# Nanobody substitutions against ribosomal protein L17

The target is bacterial 50S ribosomal protein L17.

Target sequence: MRHRVSGYKLGRKTGSRKALYRILLNECIKRGKIRTTMSKAKAVQPKLEKLITLGRKGSVNDKRKAYSIVNNTEITNELFNVVSKRFETRDSGFTRITKLGYRKGDSSHMVELSIIDDITTESTENENEDE

Starting nanobody, numbered sequentially: EVQLVESGGGLVQPGGSLTLSCAASGFTVSDNLLAWYRQAPGKKRELVAFILGDDEYLYMDSVKGRFTISRDNAKNSVYLQMNSLRAEDTAVYYCAAYSDDKPRGSWGQGTLVTVSS

Predicted starting complex, target first:
Amino acid sequence: MRHRVSGYKLGRKTGSRKALYRILLNECIKRGKIRTTMSKAKAVQPKLEKLITLGRKGSVNDKRKAYSIVNNTEITNELFNVVSKRFETRDSGFTRITKLGYRKGDSSHMVELSIIDDITTESTENENEDE
Amino acid sequence: EVQLVESGGGLVQPGGSLTLSCAASGFTVSDNLLAWYRQAPGKKRELVAFILGDDEYLYMDSVKGRFTISRDNAKNSVYLQMNSLRAEDTAVYYCAAYSDDKPRGSWGQGTLVTVSS
Repeated sequence: MRHRVSGYKLGRKTGSRKALYRILLNECIKRGKIRTTMSKAKAVQPKLEKLITLGRKGSVNDKRKAYSIVNNTEITNELFNVVSKRFETRDSGFTRITKLGYRKGDSSHMVELSIIDDITTESTENENEDE
Repeated sequence: EVQLVESGGGLVQPGGSLTLSCAASGFTVSDNLLAWYRQAPGKKRELVAFILGDDEYLYMDSVKGRFTISRDNAKNSVYLQMNSLRAEDTAVYYCAAYSDDKPRGSWGQGTLVTVSS
């Protein structure tokens, strides 16, 4: 399987793959949520959880580490000053993936990756333990 | 040296269509992540869509179903087909490319799209 032409997309551009995930992280931090494919959401979710943990710790070193990941001062400040402040009493589970169905055309499994917002978002569901 | 040149912007009526082009030189579009961003007057620049490889693409909710990003490897170009345009789509549209050498992206000069009666 892997030896077929699938290698065309695997490992083919590591820098472009890093840029893809950084773009998704930055947009999710900026907007609070982003809609993407399930596979991209699952790849990004642990990185986003790590970033929120850094923001909760709040030290100068934590901020430098977060910046090395998102490479954007404005996003880093949003993460530390706004986003992570939502989670002062929570140790984990800062994000949620909600299934949205399949995109027409290419049948990609679409989901919404979101940062939990206890102030404005009810946890009305999380239903999507997936199948 | 990497260069991105956008074209195809202009004035269009609501409900109309427009195709933006981004011609790349100095790198291969098939090997890199290409994205369209836009910046409306008084707003921050926002992602519109990106494409990486044959099967990795994404659209923001505000344009989903109306815009299509595509790539022509033979012309080393990326496109944004914009349909059902609305006044809120008025913005300067920028093409960006990302690679190991340019993690913050290489950017074009932008092309203005105005949707107005």

All structures and effects on binding are computed predictions, not measurements.

## Trial 1: E56W/R104H

Binder Glu56, in CDR2, forms a salt bridge with target Arg17 and rests against Lys40, while binder Arg104, in CDR3, grazes target Tyr67 and Asn71. The substitutions are predicted to diminish binding sharply. No reliable pose emerges, possibly because tryptophan removes an acid from a basic patch.

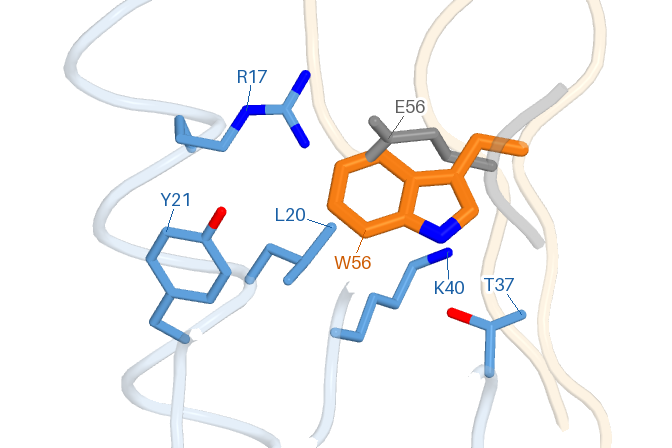
E56W overlaid on the template pose near target Arg17 and Lys40, with the old side chain gray, the new orange and target residues blue. These views use one predicted model apiece and draw its polar contacts as dashes; the discussion ignores those that don't recur across predictions.

## Trial 2: F50N/P103A

Binder Phe50 lies against target Leu20, Leu24 and Lys40, and the backbone of binder Pro103 hydrogen-bonds to target Arg22. This variant is far inferior by the score. Its placement is uncertain, but asparagine probably covers those leucines poorly.

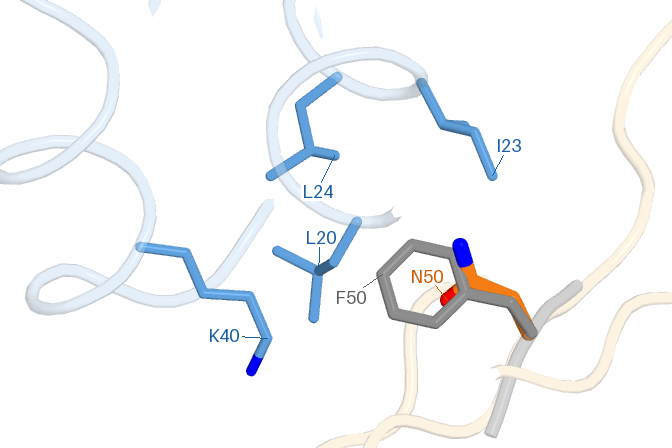
F50N overlaid on the template pose near target Leu20, Ile23 and Leu24.

## Trial 3: D31W/L52Y/D100Y

Binder Asp31 skims target Ser16, binder Leu52 packs against it, and binder Asp100 hydrogen-bonds to the target's Gly15 backbone. The aromatic trio underperforms in silico. Without a dependable pose, contacts cannot explain why.

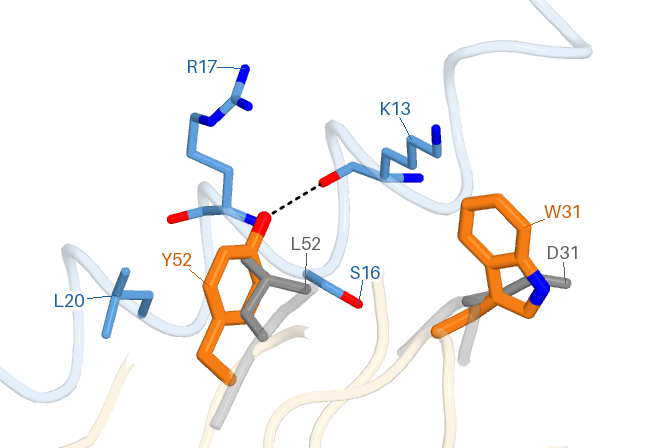
L52Y/D31W near target Lys13, Ser16 and Arg17.

## Trial 4: L52F/D100E/R104L

Binder Leu52 and Asp100 meet target Ser16 and Gly15 respectively, with binder Arg104 at the interface's edge. Replacing them is predicted to be strongly deleterious. The complex cannot be modelled confidently, leaving the cause open.

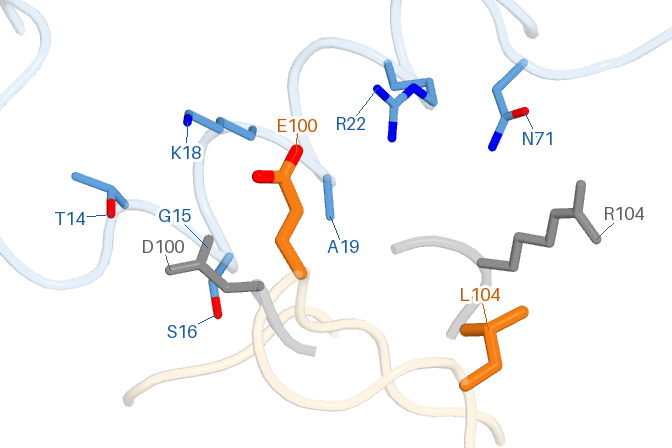
D100E/R104L near target Gly15, Arg22 and Asn71.

## Trial 5: E56D/S99H

Binder Glu56 pairs with target Arg17, and binder Ser99 brushes target Gly15. The variant outperforms the starting design in silico and becomes the template.

Binder Asp56 now forms a salt bridge with target Lys40, while binder His99 has no lasting contact. The binder's Pro103 gains packing against target Asn71, and its Asp100 loses the bond to target Gly15. The shorter acid may suit the lysine, though neither substitution is tested alone.

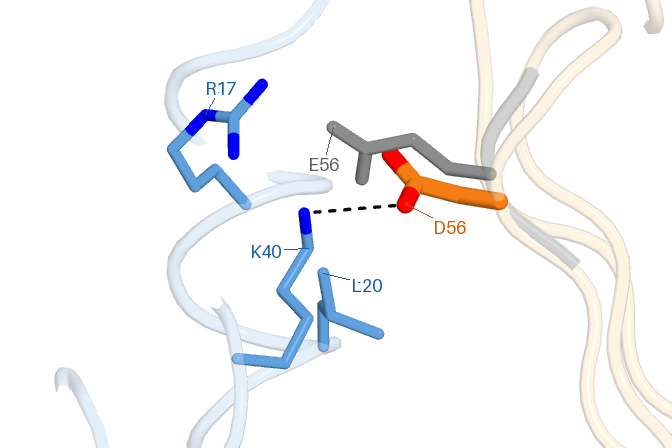
E56D near target Arg17, Leu20 and Lys40.

## Trial 6: N32Y/L52Y

Binder Asn32, in CDR1, lightly touches target Ser16, against which binder Leu52 packs. The two tyrosines are predicted to be neutral, so the template stays. Binder Tyr52 spreads across target Ser16, Arg17 and Leu20, but lost backbone hydrogen bonds at binder Leu33 and Tyr57 may offset that gain.

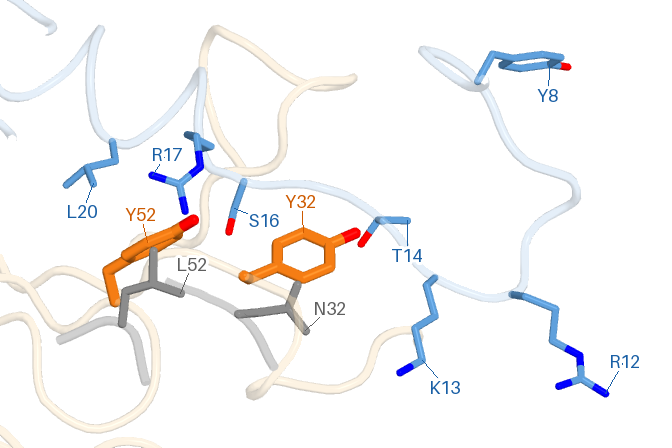
L52Y/N32Y near target Ser16, Arg17 and Leu20.

## Trial 7: F27Y/L52E/D101H

In the binder, Phe27 has no stable contact, Leu52 meets target Ser16, and Asp101 grazes target Gly15. This variant is predicted to bind more weakly. Binder Glu52 finds no salt bridge, and binder Tyr98 loses its backbone bond to target Ser16. Trading packing for an unpaired charge may be costly.

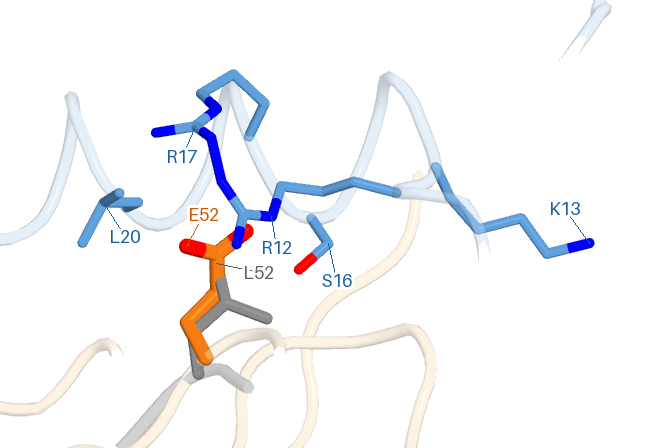
L52E near target Ser16, Arg17 and Leu20.

## Trial 8: L52D/L58Y

The binder's CDR2 leucines, Leu52 and Leu58, sit against target Ser16 and Thr36 respectively. Their replacement is predicted to boost binding and is carried forward.

Binder Asp52 forms a salt bridge with target Lys40, while binder Tyr58 only skims target Glu27 and Arg35. The charge pair, which glutamate did not make, is a plausible reason, although the tyrosine may contribute.

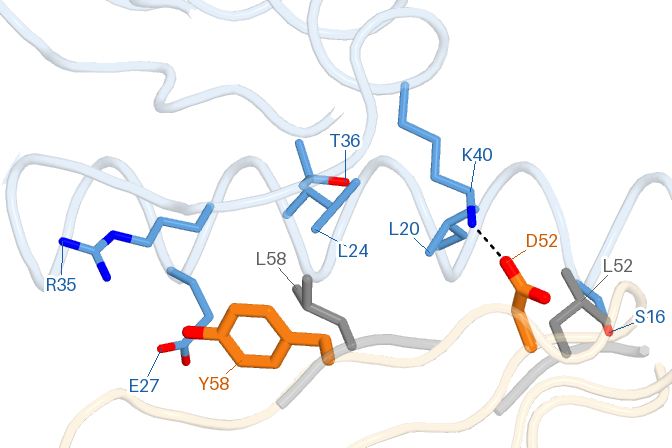
L52D/L58Y near target Glu27, Thr36 and Lys40.

## Trial 9: Y58L/H99S

Binder Tyr58 lightly contacts target Glu27 and Arg35, as binder His99 does target Arg12 and Ser16. Restoring both starting residues is inferior by the score. Binder Leu58 returns to target Thr36, but binder Phe50 loses its packing against target Ile23, suggesting that lightly engaged residues can matter indirectly.

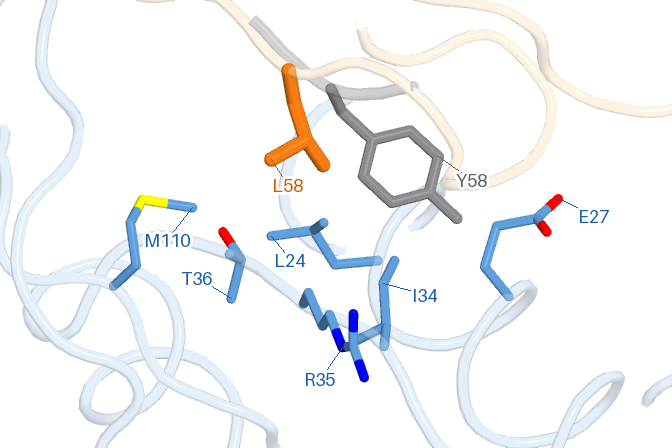
Y58L near target Glu27, Arg35 and Thr36.

## Trial 10: N32Y/Y98M

Binder Asn32 now hydrogen-bonds to target Ser16. So does the backbone of binder Tyr98, a residue that also covers target Ala19 and Ile23. Much weaker binding is predicted for this pair, and no trustworthy pose results. N32Y was tolerated in trial 6, which casts suspicion on Y98M, but the asparagine then had no such bond to lose.

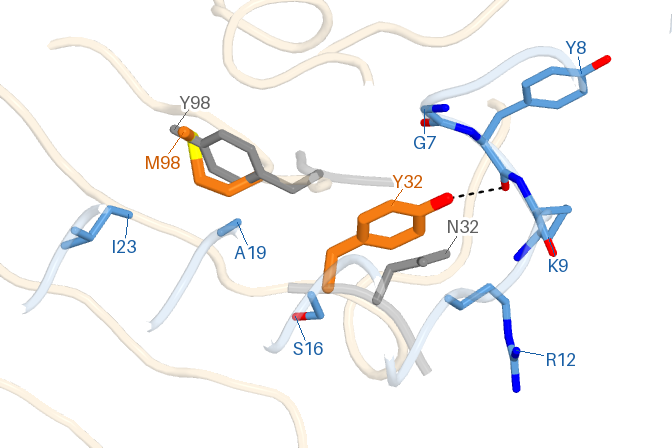
Y98M/N32Y near target Ser16, Ala19 and Ile23.

## Trial 11: D101S/R104D

Binder Asp101 hydrogen-bonds to the target's Gly15 backbone, and binder Arg104 just reaches target Asn71. The predicted effect is neutral, leaving the template unchanged. In the binder, Ser101 loses contact, Asp100 takes over the bond to target Gly15, and Asp104 hydrogen-bonds to target Asn71. These exchanges seem to balance.

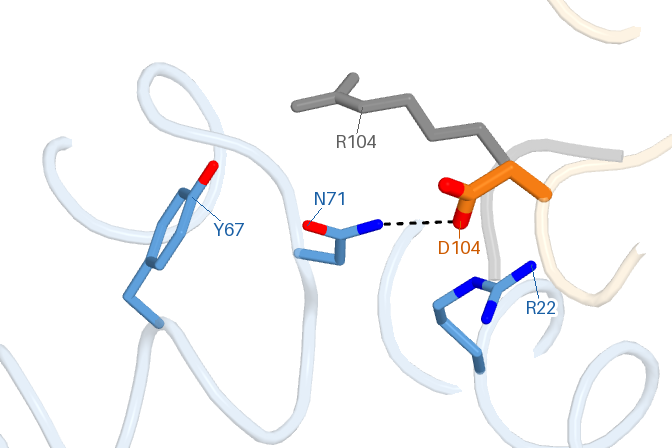
R104D near target Arg22, Tyr67 and Asn71.

## Trial 12: L34M/Y57T/R104D

In the binder, Leu34 has no steady partner, Tyr57 meets target Arg103 through packing and a backbone hydrogen bond, and Arg104 grazes target Asn71. Superior by the score, this variant becomes the template.

Binder Met34 and Thr57 make no lasting contact, but binder Asp104 hydrogen-bonds to target Asn71 and binder Asp54 gains a salt bridge with target Lys40. Since R104D was part of a neutral pair, the other substitutions may help, perhaps by letting CDR2 settle differently.

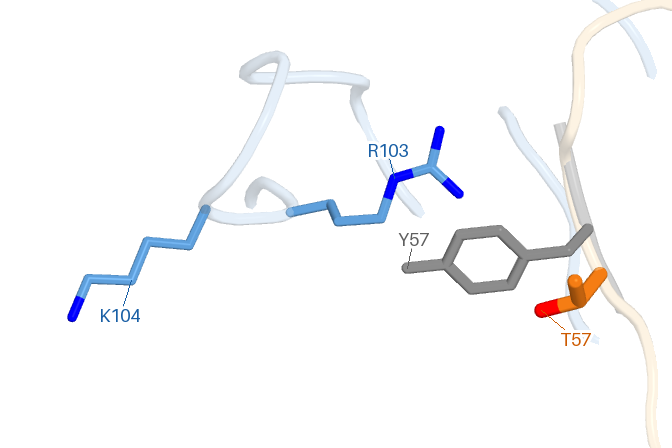
Y57T near target Arg103 and Lys104.

## Trial 13: D56S/Y98L

Binder Asp56 bridges target Lys40 and Arg103, while binder Tyr98 engages target Ser16, Ala19 and Ile23. The smaller side chains are predicted to diminish binding. Binder Ser56 offers only a hydrogen bond to target Lys40, and binder Leu98 retains only target Ile23. Lost charge pairing and reduced coverage could both contribute.

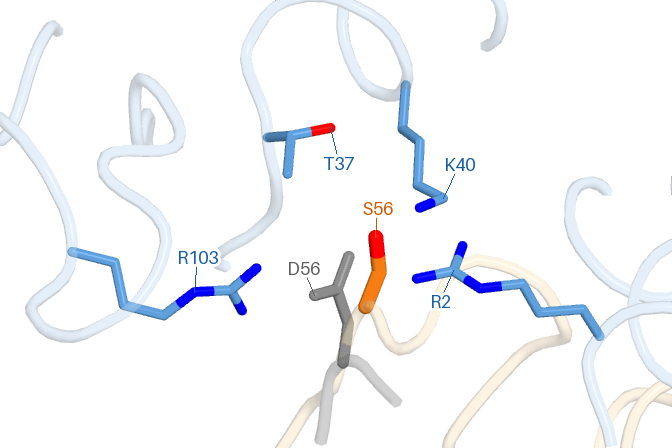
D56S near target Lys40 and Arg103.

## Trial 14: D52F/D56E

Binder Asp52 and Asp56 share target Lys40 and also contact target Leu20 and Arg103 respectively. In silico, the variant underperforms badly. Binder Phe52 lies against target Ser16 and Leu20, and binder Glu56 keeps the lysine salt bridge, but binder Asp54 loses its own. Breaking up the acidic cluster is a likely cause, alongside a lost bridge from binder Lys44 to target Glu74.

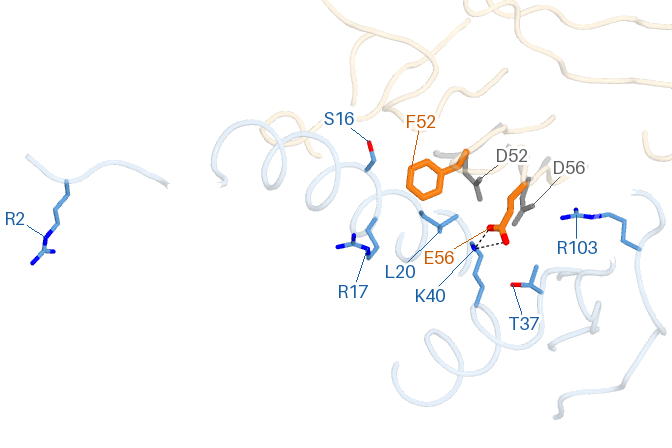
D56E/D52F near target Leu20, Lys40 and Arg103.

## Trial 15: F27Y/D100L/P103Q

In the binder, Phe27 lacks a steady contact, Asp100 brushes target Gly15 and Ser16, and Pro103 holds target Arg22 and Asn71. The combination is predicted to be highly deleterious. Binder Gln103 hydrogen-bonds to target Tyr67, but the pose shifts, and binder Leu33 and Tyr98 lose their bonds to target Ser16. Proline's rigidity may help keep CDR3 aligned.

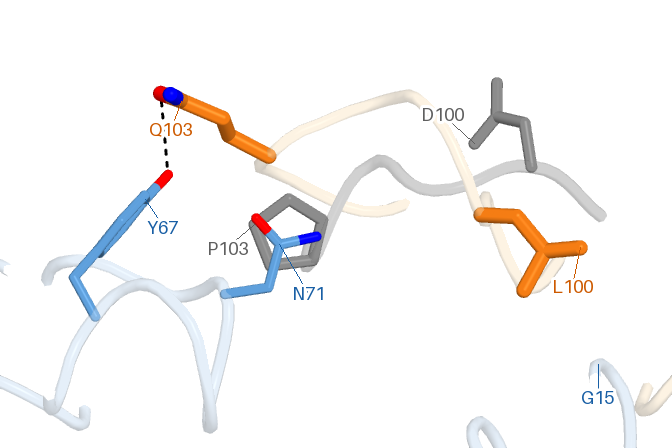
P103Q/D100L near target Gly15, Tyr67 and Asn71, with the template overlaid on the variant's pose.

## Trial 16: L33Y/Y58N/P103V

Binder Leu33 nestles against target Ala19, Leu20 and Ile23, binder Tyr58 now hydrogen-bonds to target Glu27, and binder Pro103 meets target Arg22 and Asn71. By the score, the variant is greatly inferior. It has no convincing pose, and disruption at any of the three sites could be responsible.

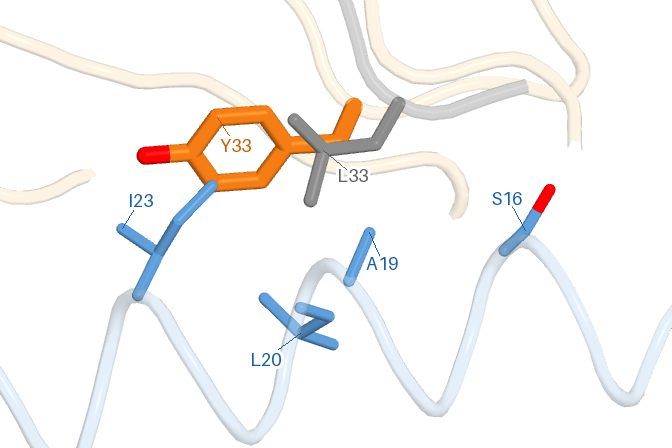
L33Y near target Ser16, Ala19, Leu20 and Ile23.

## Trial 17: Y58L/H99S

On this template, binder Tyr58 both packs against and hydrogen-bonds to target Glu27, while binder His99 has no stable contact. The reversion again underperforms in silico. Binder Leu58 meets target Ile34 instead, and binder Leu33 loses its packing against target Ile23. Leucine's lack of a hydroxyl may matter, though the two substitutions are not separated.

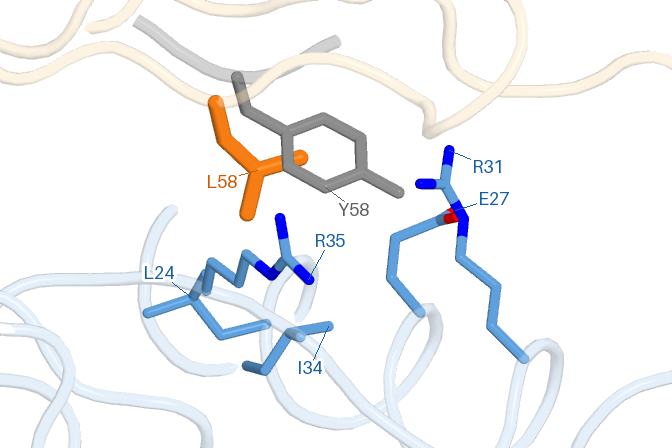
Y58L near target Glu27, Ile34 and Arg35.

## The final design

The best design comes from trial 12 and carries L34M/L52D/E56D/Y57T/L58Y/S99H/R104D. It is predicted to bind far more tightly than the start, with moderate confidence in the modelled interface.

Final sequence: EVQLVESGGGLVQPGGSLTLSCAASGFTVSDNLMAWYRQAPGKKRELVAFIDGDDDTYYMDSVKGRFTISRDNAKNSVYLQMNSLRAEDTAVYYCAAYHDDKPDGSWGQGTLVTVSS

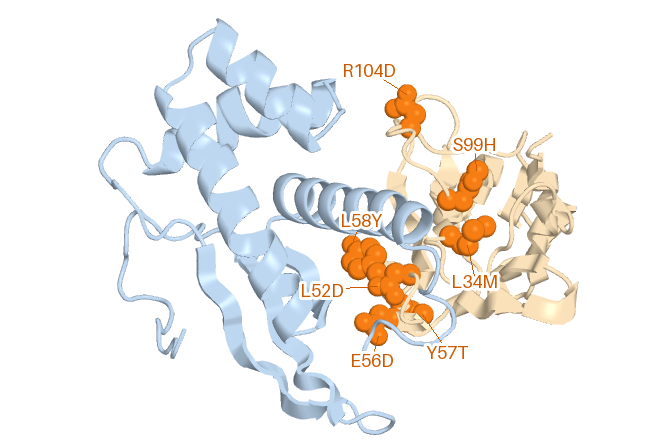
The final complex, with the target pale blue, the binder pale orange and substituted side chains as orange spheres.

## What this target wants

The predictions favor short acids at binder positions 52, 54 and 56, gathered around target Lys40 and reaching Arg17 and Arg103. They also favor hydrophobic cover from binder Leu33, Phe50 and Tyr98 over the target helix bearing Ala19, Leu20, Ile23 and Leu24, with backbone hydrogen bonds to target Ser16.

Around this core, the preferred model pairs binder Tyr58 with target Glu27, and binder Pro103 and Asp104 with target Arg22 and Asn71. The binder's framework Lys44 and Glu46 complement target Glu74 and Arg31.

The predictions discourage removing or lengthening the CDR2 aspartates and replacing the hydrophobic core or binder Pro103. Regaining a hydrogen bond from binder Asp100 to target Gly15 never accompanies a predicted improvement. Because every trial combines substitutions, each of these preferences remains an inference.